A lone tryptophan, set among the leucine and isoleucine side chains of a helix, was the most distinctive residue of the site studied on zebrafish isthmin-1 (ism1). The site also included a lysine-rich stretch of strand, loop and helix.

The target sequence was: LFGVDTDSCERWMNCKSEFLKKYMSKVATDLPSCPCFYPTEVAYSTADVHDANTKRNFRWKDASGPKEKLEIYKPTARYCIRSMLTLESTTLAAQHCCYDDSMKLITRGKGAGTPNLISTEFSADLHYKVDILPWIICKGDWSRYNHARPPNNGQKCAENPQDE

The starting binder was an antibody Fv: VH: EVQLQQSGPGLVKPSQTLSLTCAISGGSVSSYQAAWNWIRQSPSRGLEWLGKTYYRSKWYNDYAVSVKGRITINPDTSKNQFSLQLNSVTPEDTAVFYCARDEIYADWKEYFDYWGQGTLVTVSS VL: DIVMTQSPDSLAVSLGERATINCKSSQSVLYSNNDKNWLAWYQQKPGQPPNLLIYWASTRESGVPDRFSGSGSGTDFTLTISSLQAEDVAVYYCQQWYTTPYTFGPGTKVEIK

The two are predicted to dock like this:
């Protein structure tokens, strides 16, 4: 390895992909699909939304506040929501869904939600290390980063145009 | 360890442009983990955040409303620096100016961990 | 903008005694999704830039003595120096980092009585 340096993002992706695949299959069965439209009641409380794929109800809270830094992380999103952990949860993950100005789910591109492998309700520190740091290592390259995350369009909502 | 070293003139005439530079060592101005801020301090207004620049695939700026329209913060990756330009200054802009770093992604921290030494800028004829 | 206020403007405390500084924000700086208060405290000695003491309202920065502690939530916060030392003579500032523009309190000057 002396004198040869590879792309740090690619090294991380290769190192973590086996781990991520094992964990992702469990997360994929545990997380709800994103609602196709922003549930506006989250602007002042939480929203209980039925998920047809898992046949369970999930509670959602707003993730659009200034600490979410949407201008950085989700530059084309206007609103986001995050699923809350429940007693039925089998992982520590949270679904993350983002919406455009028309409150329609952003299904792809820089503004699309990025499921948290570790919910911020459980640990902000672990969320940073597991969900944010890899994105930083990839220099904000959403294409590589999103490839390593479970999809968030399980209800097959209408696709938004790709940004850029 | 990140160190911030400021430079620039300490006297500026009214209506002219205040221009300061902050040189970075021990880190990179284009670091994805950091934002580069200017803060000023005067006896009458205390500490006042002016704005920041940071890099995420492209450069972004965020400026305080009180100086928006007069302020420009520019990175210089070749010199590993960032600068402040404040146009149309008045004596009320007289202050000690600080550059400062915050770590915008690490552990959700957005407070200023490294500060430059400060530069007193006096606006006077 | 979130307006930060502090009280008192100055206080004089005998060596070894407790100093208490209050900070109030015009809006809550509590982020309900992680139950964290986005508030920091700084110490500034003459001729120096501010120095970080406390973040998340109550977490001491590395190297800060145990006599410094922060408490409070939402809009009301307190910095306590449990046993004032001579080197603690400084001006203390709270700062919200909940949203831009980041705003500071006006400062509290602490002196030896």
């Amino acid at each position: 390895l002396f004198g040869v340096d590879t792309d740090s993002c690619e090294r991380w992706m290769n190192c973590k992909s086996e781990f991520l695949k094992k964990y992702m299959s469990k997360v994929a069965t545990d997380l709800p699909s994103c609602p196709c439209f922003y549930p506006t009641e989250v602007a002042y409380s939480t929203a209980d939304v039925h998920d047809a794929n898992t046949k369970r109800n999930f509670r959602w809270k707003d993730a659009s506040g200034p600490k979410e830094k949407l201008e950085i992380y989700k530059p084309t999103a206007r609103y986001c929501i995050r699923s809350m952990l429940t007693l039925e949860s089998t992982t520590l993950a949270a679904q993350h869904c983002c919406y455009d100005d028309s409150m329609k789910l952003i299904t792809r591109g820089k503004g699309a939600g990025t499921p948290n492998l570790i919910s911020t309700e459980f640990s902000a520190d672990l969320h940073y290390k597991v969900d944010i740091l890899p994105w930083i290592i990839c220099k904000g390259d959403w294409s590589r980063y999103n490839h390593a995350r479970p999809p968030n369009n399980g209800q097959k909502c209408a696709e938004n145009p790709q940004d850029e | 360890e990140v160190q911030l070293q400021q430079s620039g003139p300490g006297l500026v005439k009214p209506s002219q442009t205040l221009s300061l530079t902050c040189a970075i060592s021990g880190g990179s101005v284009s670091s994805y983990q950091a934002a580069w801020n200017w803060i000023r301090q005067s006896p009458s207004r205390g500490l006042e955040w002016l704005g920041k620049t940071y890099y995420r695939s492209k450069w972004y700026n965020d400026y305080a409303v009180s100086v928006k329209g007069r302020i420009t913060i520019n990175p210089d990756t070749s010199k590993n620096q960032f600068s402040l330009q404040l146009n149309s200054v008045t004596p009320e802009d007289t202050a000690v100016f600080y550059c400062a770093r915050d770590e915008i992604y690490a552990d959700w921290k957005e407070y200023f961990d490294y500060w430059g030494q400060g530069t007193l800028v006096t606006v006077s004829s | 903008d979130i307006v930060m206020t502090q009280s008192p403007d100055s206080l004089a405390v005998s060596l070894g005694e407790r100093a208490t500084i209050n900070c109030k924000s015009s809006q809550s700086v509590l982020y309900s999704n992680n139950d964290k208060n986005w508030l920091a405290w700084y110490q500034q000695k003459p001729g120096q830039p501010p120095n970080l003491l406390i973040y998340w309202a109550s977490t001491r920065e590395s190297g800060v003595p145990d006599r410094f502690s922060g408490s409070g939530s939402g809009t009301d916060f307190t910095l306590t120096i449990s046993s004032l030392q001579a080197e603690d003579v400084a001006v203390y500032y709270c700062q919200q980092w909940y949203t831009t523009p980041y705003t500071f309190g006006p400062g509290t000057k602490v002196e030896i009585k």

All structures, and all gains, losses and neutral effects, were computational estimates rather than measurements. Residues are numbered sequentially along each chain, with those of the binder marked heavy or light.

In the first trial, the predicted binding verdict on heavy Y32W/Y105V was steady, and the starting design was retained. Neither it nor the variant could be placed reliably on the target, so these changes in CDR-H1 and CDR-H3 could not be interpreted through contacts.

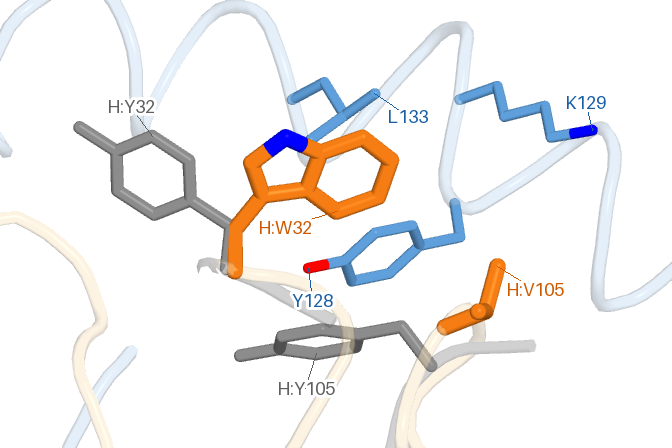
Heavy Y32W/Y105V near target Tyr128, Lys129 and Leu133 (blue), with old side chains in gray, new ones in orange and the old binder overlaid on the new pose. Dashes in these pictures mark polar contacts in a single prediction; the text goes by what most predictions agree on, which may be fewer bonds.

Light N33S/W97Y was assessed next and was predicted to outperform the start, becoming the best design so far. A defined pose emerged, in which light Ser33 of CDR-L1 hydrogen-bonded through its backbone to target Lys61 and also bonded to the backbone of target Asp62. In CDR-L3, the backbone of light Tyr97 bonded to target Lys67. The smaller side chains may have let these loops approach the target, but neither mutation could be credited alone.

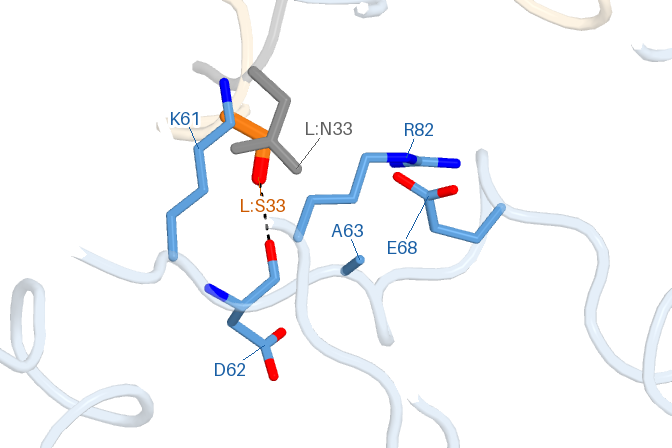
Light N33S with target Lys61, Asp62, Ala63, Glu68 and Arg82.

For the heavy E110Q variant, modelled binding deteriorated sharply. Heavy Glu110 in CDR-H3 had formed salt bridges with target Lys67 and Lys69, and with glutamine no dependable pose remained. Because glutamine is similar in size but neutral, the negative charge was probably what this pair of lysines required.

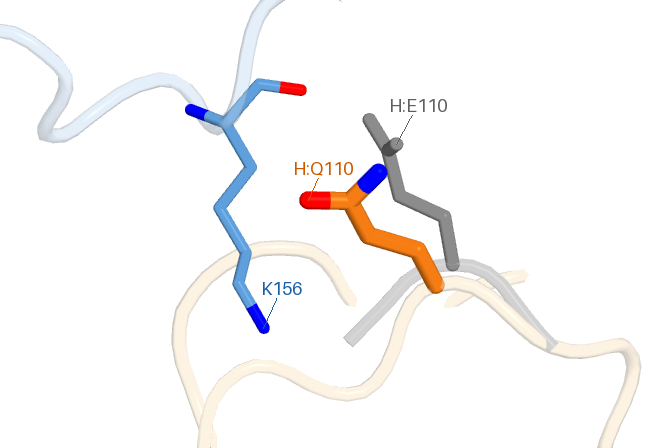
Heavy E110Q near target Lys156, with the old binder overlaid on the new pose.

Light S33N/Y98H, when compared with the best design so far, produced much looser predicted binding. Light Ser33 had bonded to target Lys61 and Asp62, and light Tyr98 had rested against target Pro66, whereas the variant's position was uncertain. Either the return to asparagine or the smaller, more polar histidine ring could have been responsible.

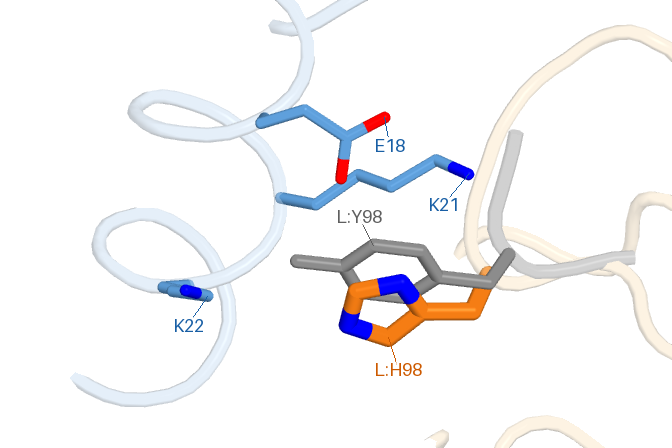
Light Y98H near target Glu18, Lys21 and Lys22, with the old binder overlaid on the new pose.

The computed verdict on heavy D107S with light S33N was that binding worsened greatly. Heavy Asp107 in CDR-H3 had lain against target Lys69 and Tyr73, hydrogen-bonding to the latter, but the variant had no settled pose. Light S33N was common to this loss and the preceding one, which suggested a role for the serine without isolating it.

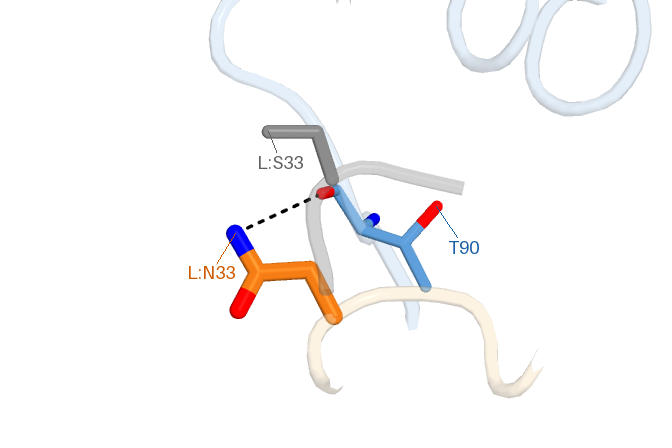
Light S33N near target Thr90, with the old binder overlaid on the new pose.

On assessment, heavy Y105I was predicted to perform like the best design so far and was not kept. Isoleucine preserved this CDR-H3 position's packing against target Asp125 and Tyr128 but gave up hydrogen bonds to Asp125 and Lys129. New contacts elsewhere, including a bond from the backbone of heavy Tyr32 to target Tyr128, may have compensated, or the lost bonds may have contributed little.

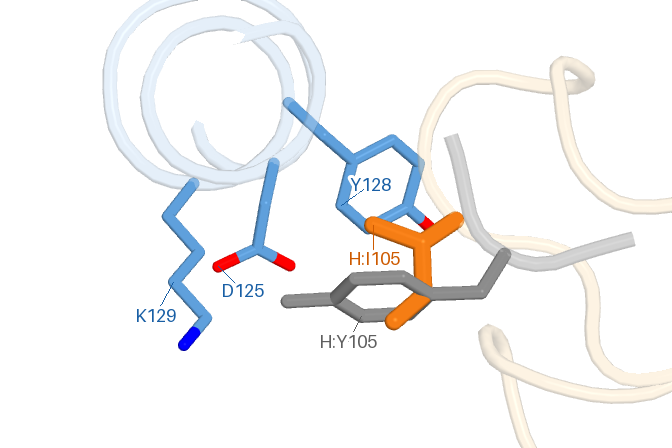
Heavy Y105I with target Asp125, Tyr128 and Lys129.

For the heavy A106G variant, binding was expected to improve, and the mutation was carried forward. Alanine had packed against target Tyr128, while glycine only grazed that ring and target Ala124. The contacts did not explain the gain, although removing the methyl group may have relieved crowding or let CDR-H3 adopt a more favorable backbone shape.

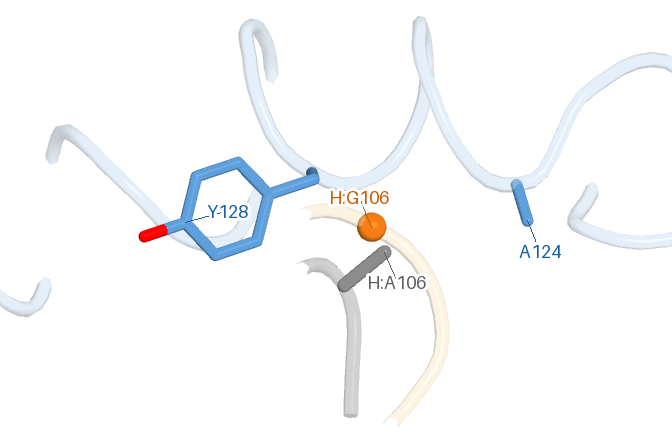
Heavy A106G with target Ala124 and Tyr128.

Heavy Y32V, set against this new best design, produced far looser computed binding. The tyrosine had covered target Leu133 and Ile136, and with valine the complex was no longer well defined. Valine is hydrophobic but short and branched, so it probably could not reach this helical patch as the ring had.

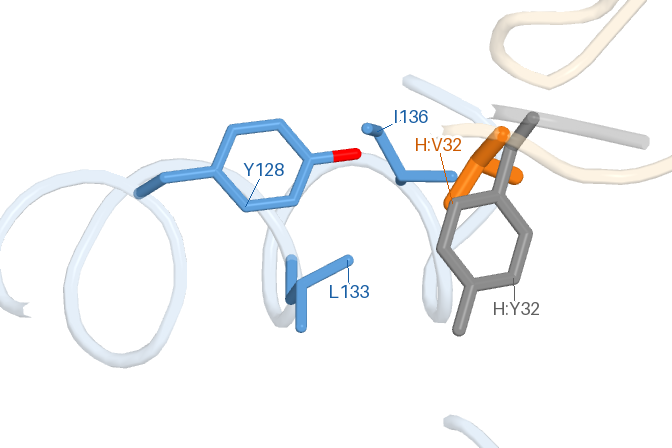
Heavy Y32V with target Tyr128, Leu133 and Ile136.

The verdict on heavy S57Y was that predicted binding probably worsened, and serine was retained. This CDR-H2 serine had touched target Lys139, and tyrosine extended the contact to Trp135 and Gly140. Contacts also shifted elsewhere, with the backbone bond to target Lys61 passing from light Ser33 to light Ser32. The bulky ring may have displaced the Fv enough to offset its broader packing.

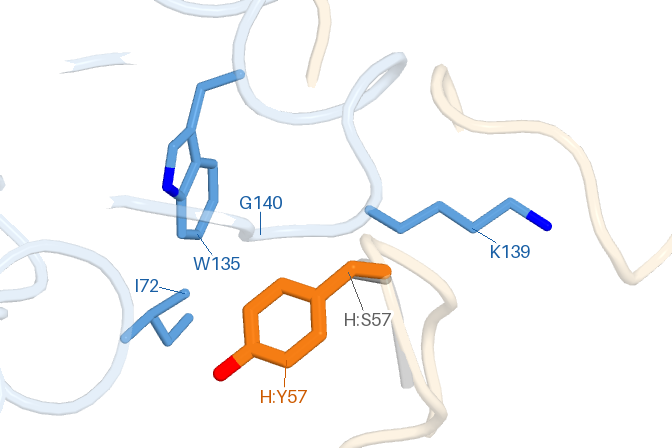
Heavy S57Y with target Ile72, Trp135, Lys139 and Gly140.

When light W38H was assessed, the modelled binder underperformed the best design so far by a wide margin. Light Trp38 in CDR-L1 had lain against target Lys67, while the histidine variant could not be positioned with confidence. A small, polar imidazole plausibly offered the lysine a poorer surface than the broad indole had.

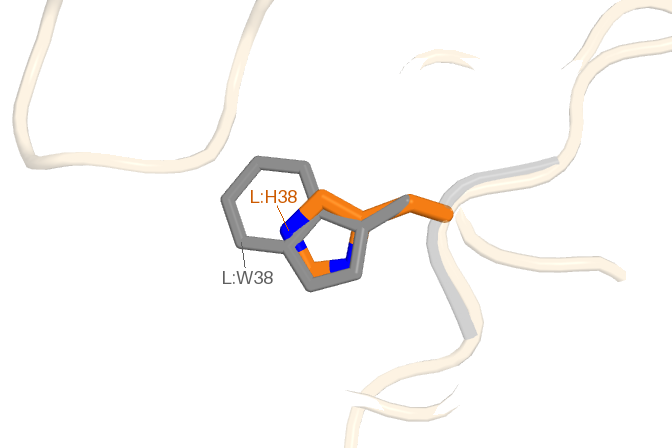
Light W38H, with the old binder overlaid on the new pose and no target residue near enough to draw.

For the light W38Y variant, predicted binding improved, making it the best design so far. Tyrosine kept the contact with target Lys67, and the backbone of heavy Tyr32 gained a hydrogen bond to target Tyr128. Tyrosine and tryptophan both have electron-rich rings that suit a lysine, which may have set them apart from histidine. The local contacts did not show why tyrosine ranked higher.

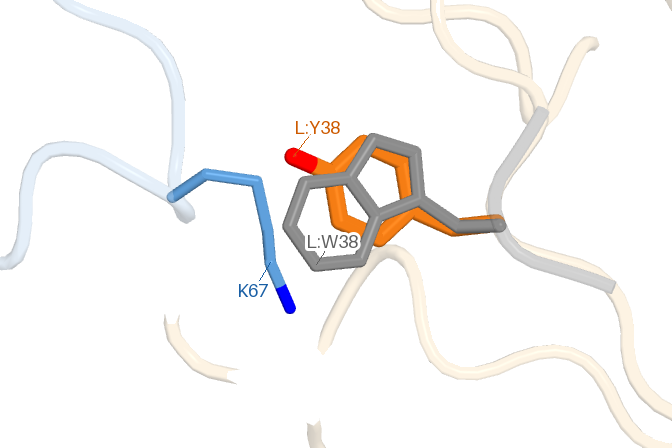
Light W38Y with target Lys67.

Heavy Q33F, when compared with the best design so far, produced equivalent modelled binding and was set aside. The CDR-H1 glutamine had made no persistent contact, whereas phenylalanine packed against target Tyr128. Heavy Arg56 also engaged that ring, but heavy Tyr105 lost its packing against target Lys129, so gains and losses may have cancelled.

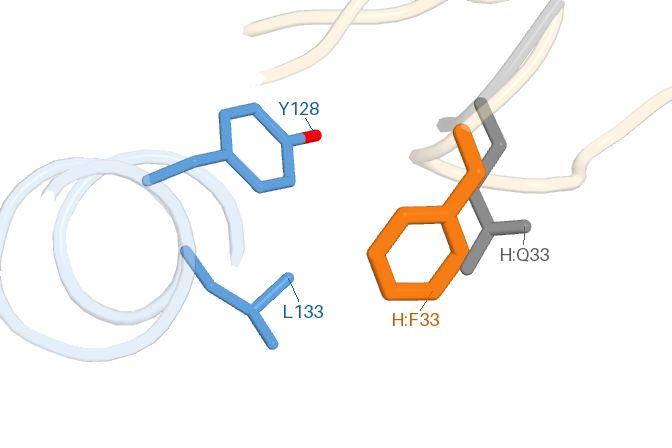
Heavy Q33F with target Tyr128 and Leu133.

The computed binding verdict on light Y98L was steady, and tyrosine stayed in place. Both side chains rested on target Pro66, suggesting that a nonpolar surface sufficed there. Light Tyr31 meanwhile traded its contacts with target Gly65 and Glu68 for packing on Pro66, with no evident net cost.

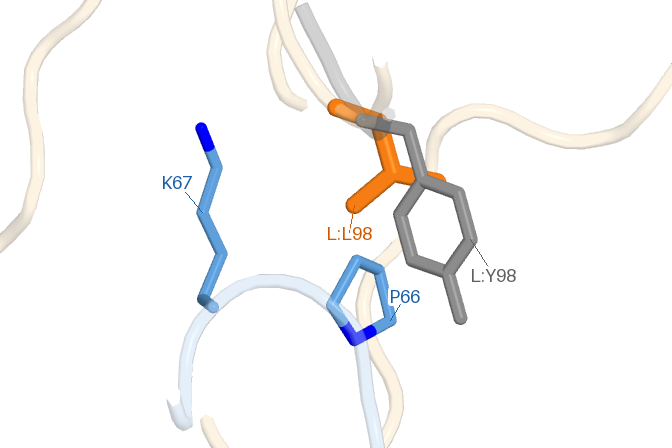
Light Y98L with target Pro66 and Lys67.

Heavy Q33S, once assessed, was expected to perform like the best design so far and was not adopted. Where glutamine had lacked a steady partner, serine just brushed target Tyr128, perhaps being too short to engage it. Elsewhere, heavy Lys52 moved away from the like charge of target Lys69, while heavy Ser57 lost contact with target Lys139.

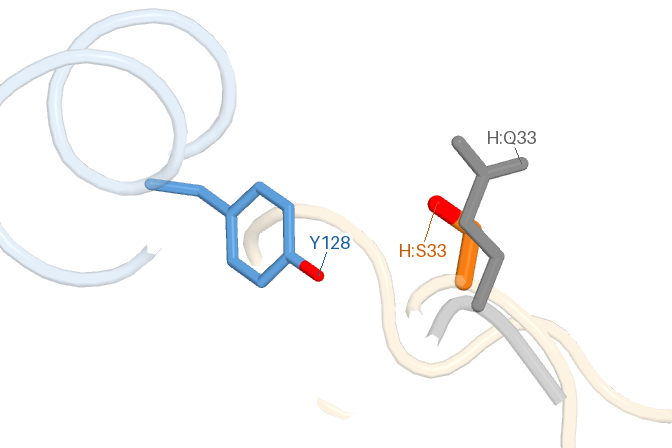
Heavy Q33S with target Tyr128.

For the heavy Q33N variant, computed binding improved, and the mutation was kept. Unlike glutamine, asparagine hydrogen-bonded to target Tyr128. Since neither phenylalanine nor serine had helped, the benefit probably came from a polar group held at a suitable distance, one methylene closer to the backbone than in glutamine.

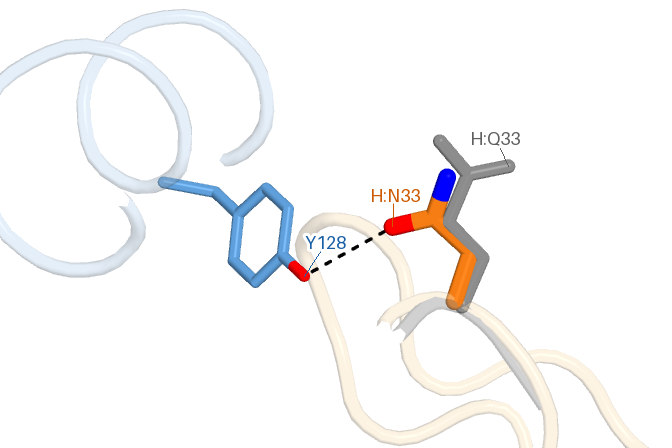
Heavy Q33N with target Tyr128.

The best design overall combined heavy Q33N/A106G with light N33S/W38Y/W97Y. It ranked far above the start and had a confidently predicted interface.

Its sequence was: VH: EVQLQQSGPGLVKPSQTLSLTCAISGGSVSSYNAAWNWIRQSPSRGLEWLGKTYYRSKWYNDYAVSVKGRITINPDTSKNQFSLQLNSVTPEDTAVFYCARDEIYGDWKEYFDYWGQGTLVTVSS VL: DIVMTQSPDSLAVSLGERATINCKSSQSVLYSSNDKNYLAWYQQKPGQPPNLLIYWASTRESGVPDRFSGSGSGTDFTLTISSLQAEDVAVYYCQQYYTTPYTFGPGTKVEIK

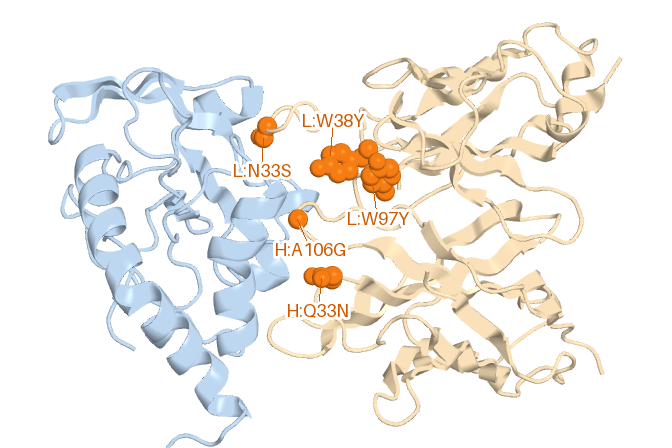
The final complex, with the target in pale blue, the binder in pale orange and side chains that differ from the start as orange spheres.

Taken together, the predictions favored a binder that met the target's lysine-rich stretch with charge and aromatic surface. This meant an acid at heavy 110 for target Lys67 and Lys69, tyrosine at light 38 against Lys67, and tyrosine or leucine at light 98 over Pro66. Light Ser33 and Tyr97, favored as a pair, added backbone hydrogen bonds. Heavy Arg56 and Trp108 covered target Ile72 and Tyr73, although neither was varied.

Along the target's helical surface, the predictions favored an aromatic ring at heavy 32 for Leu133 and Ile136, with asparagine at heavy 33 and glycine at heavy 106 near Tyr128. Heavy 105 accepted tyrosine or isoleucine. They disfavored neutralizing heavy Glu110, shortening heavy Tyr32 to valine, placing histidine at light 38 and, less certainly, putting a bulky ring at heavy 57.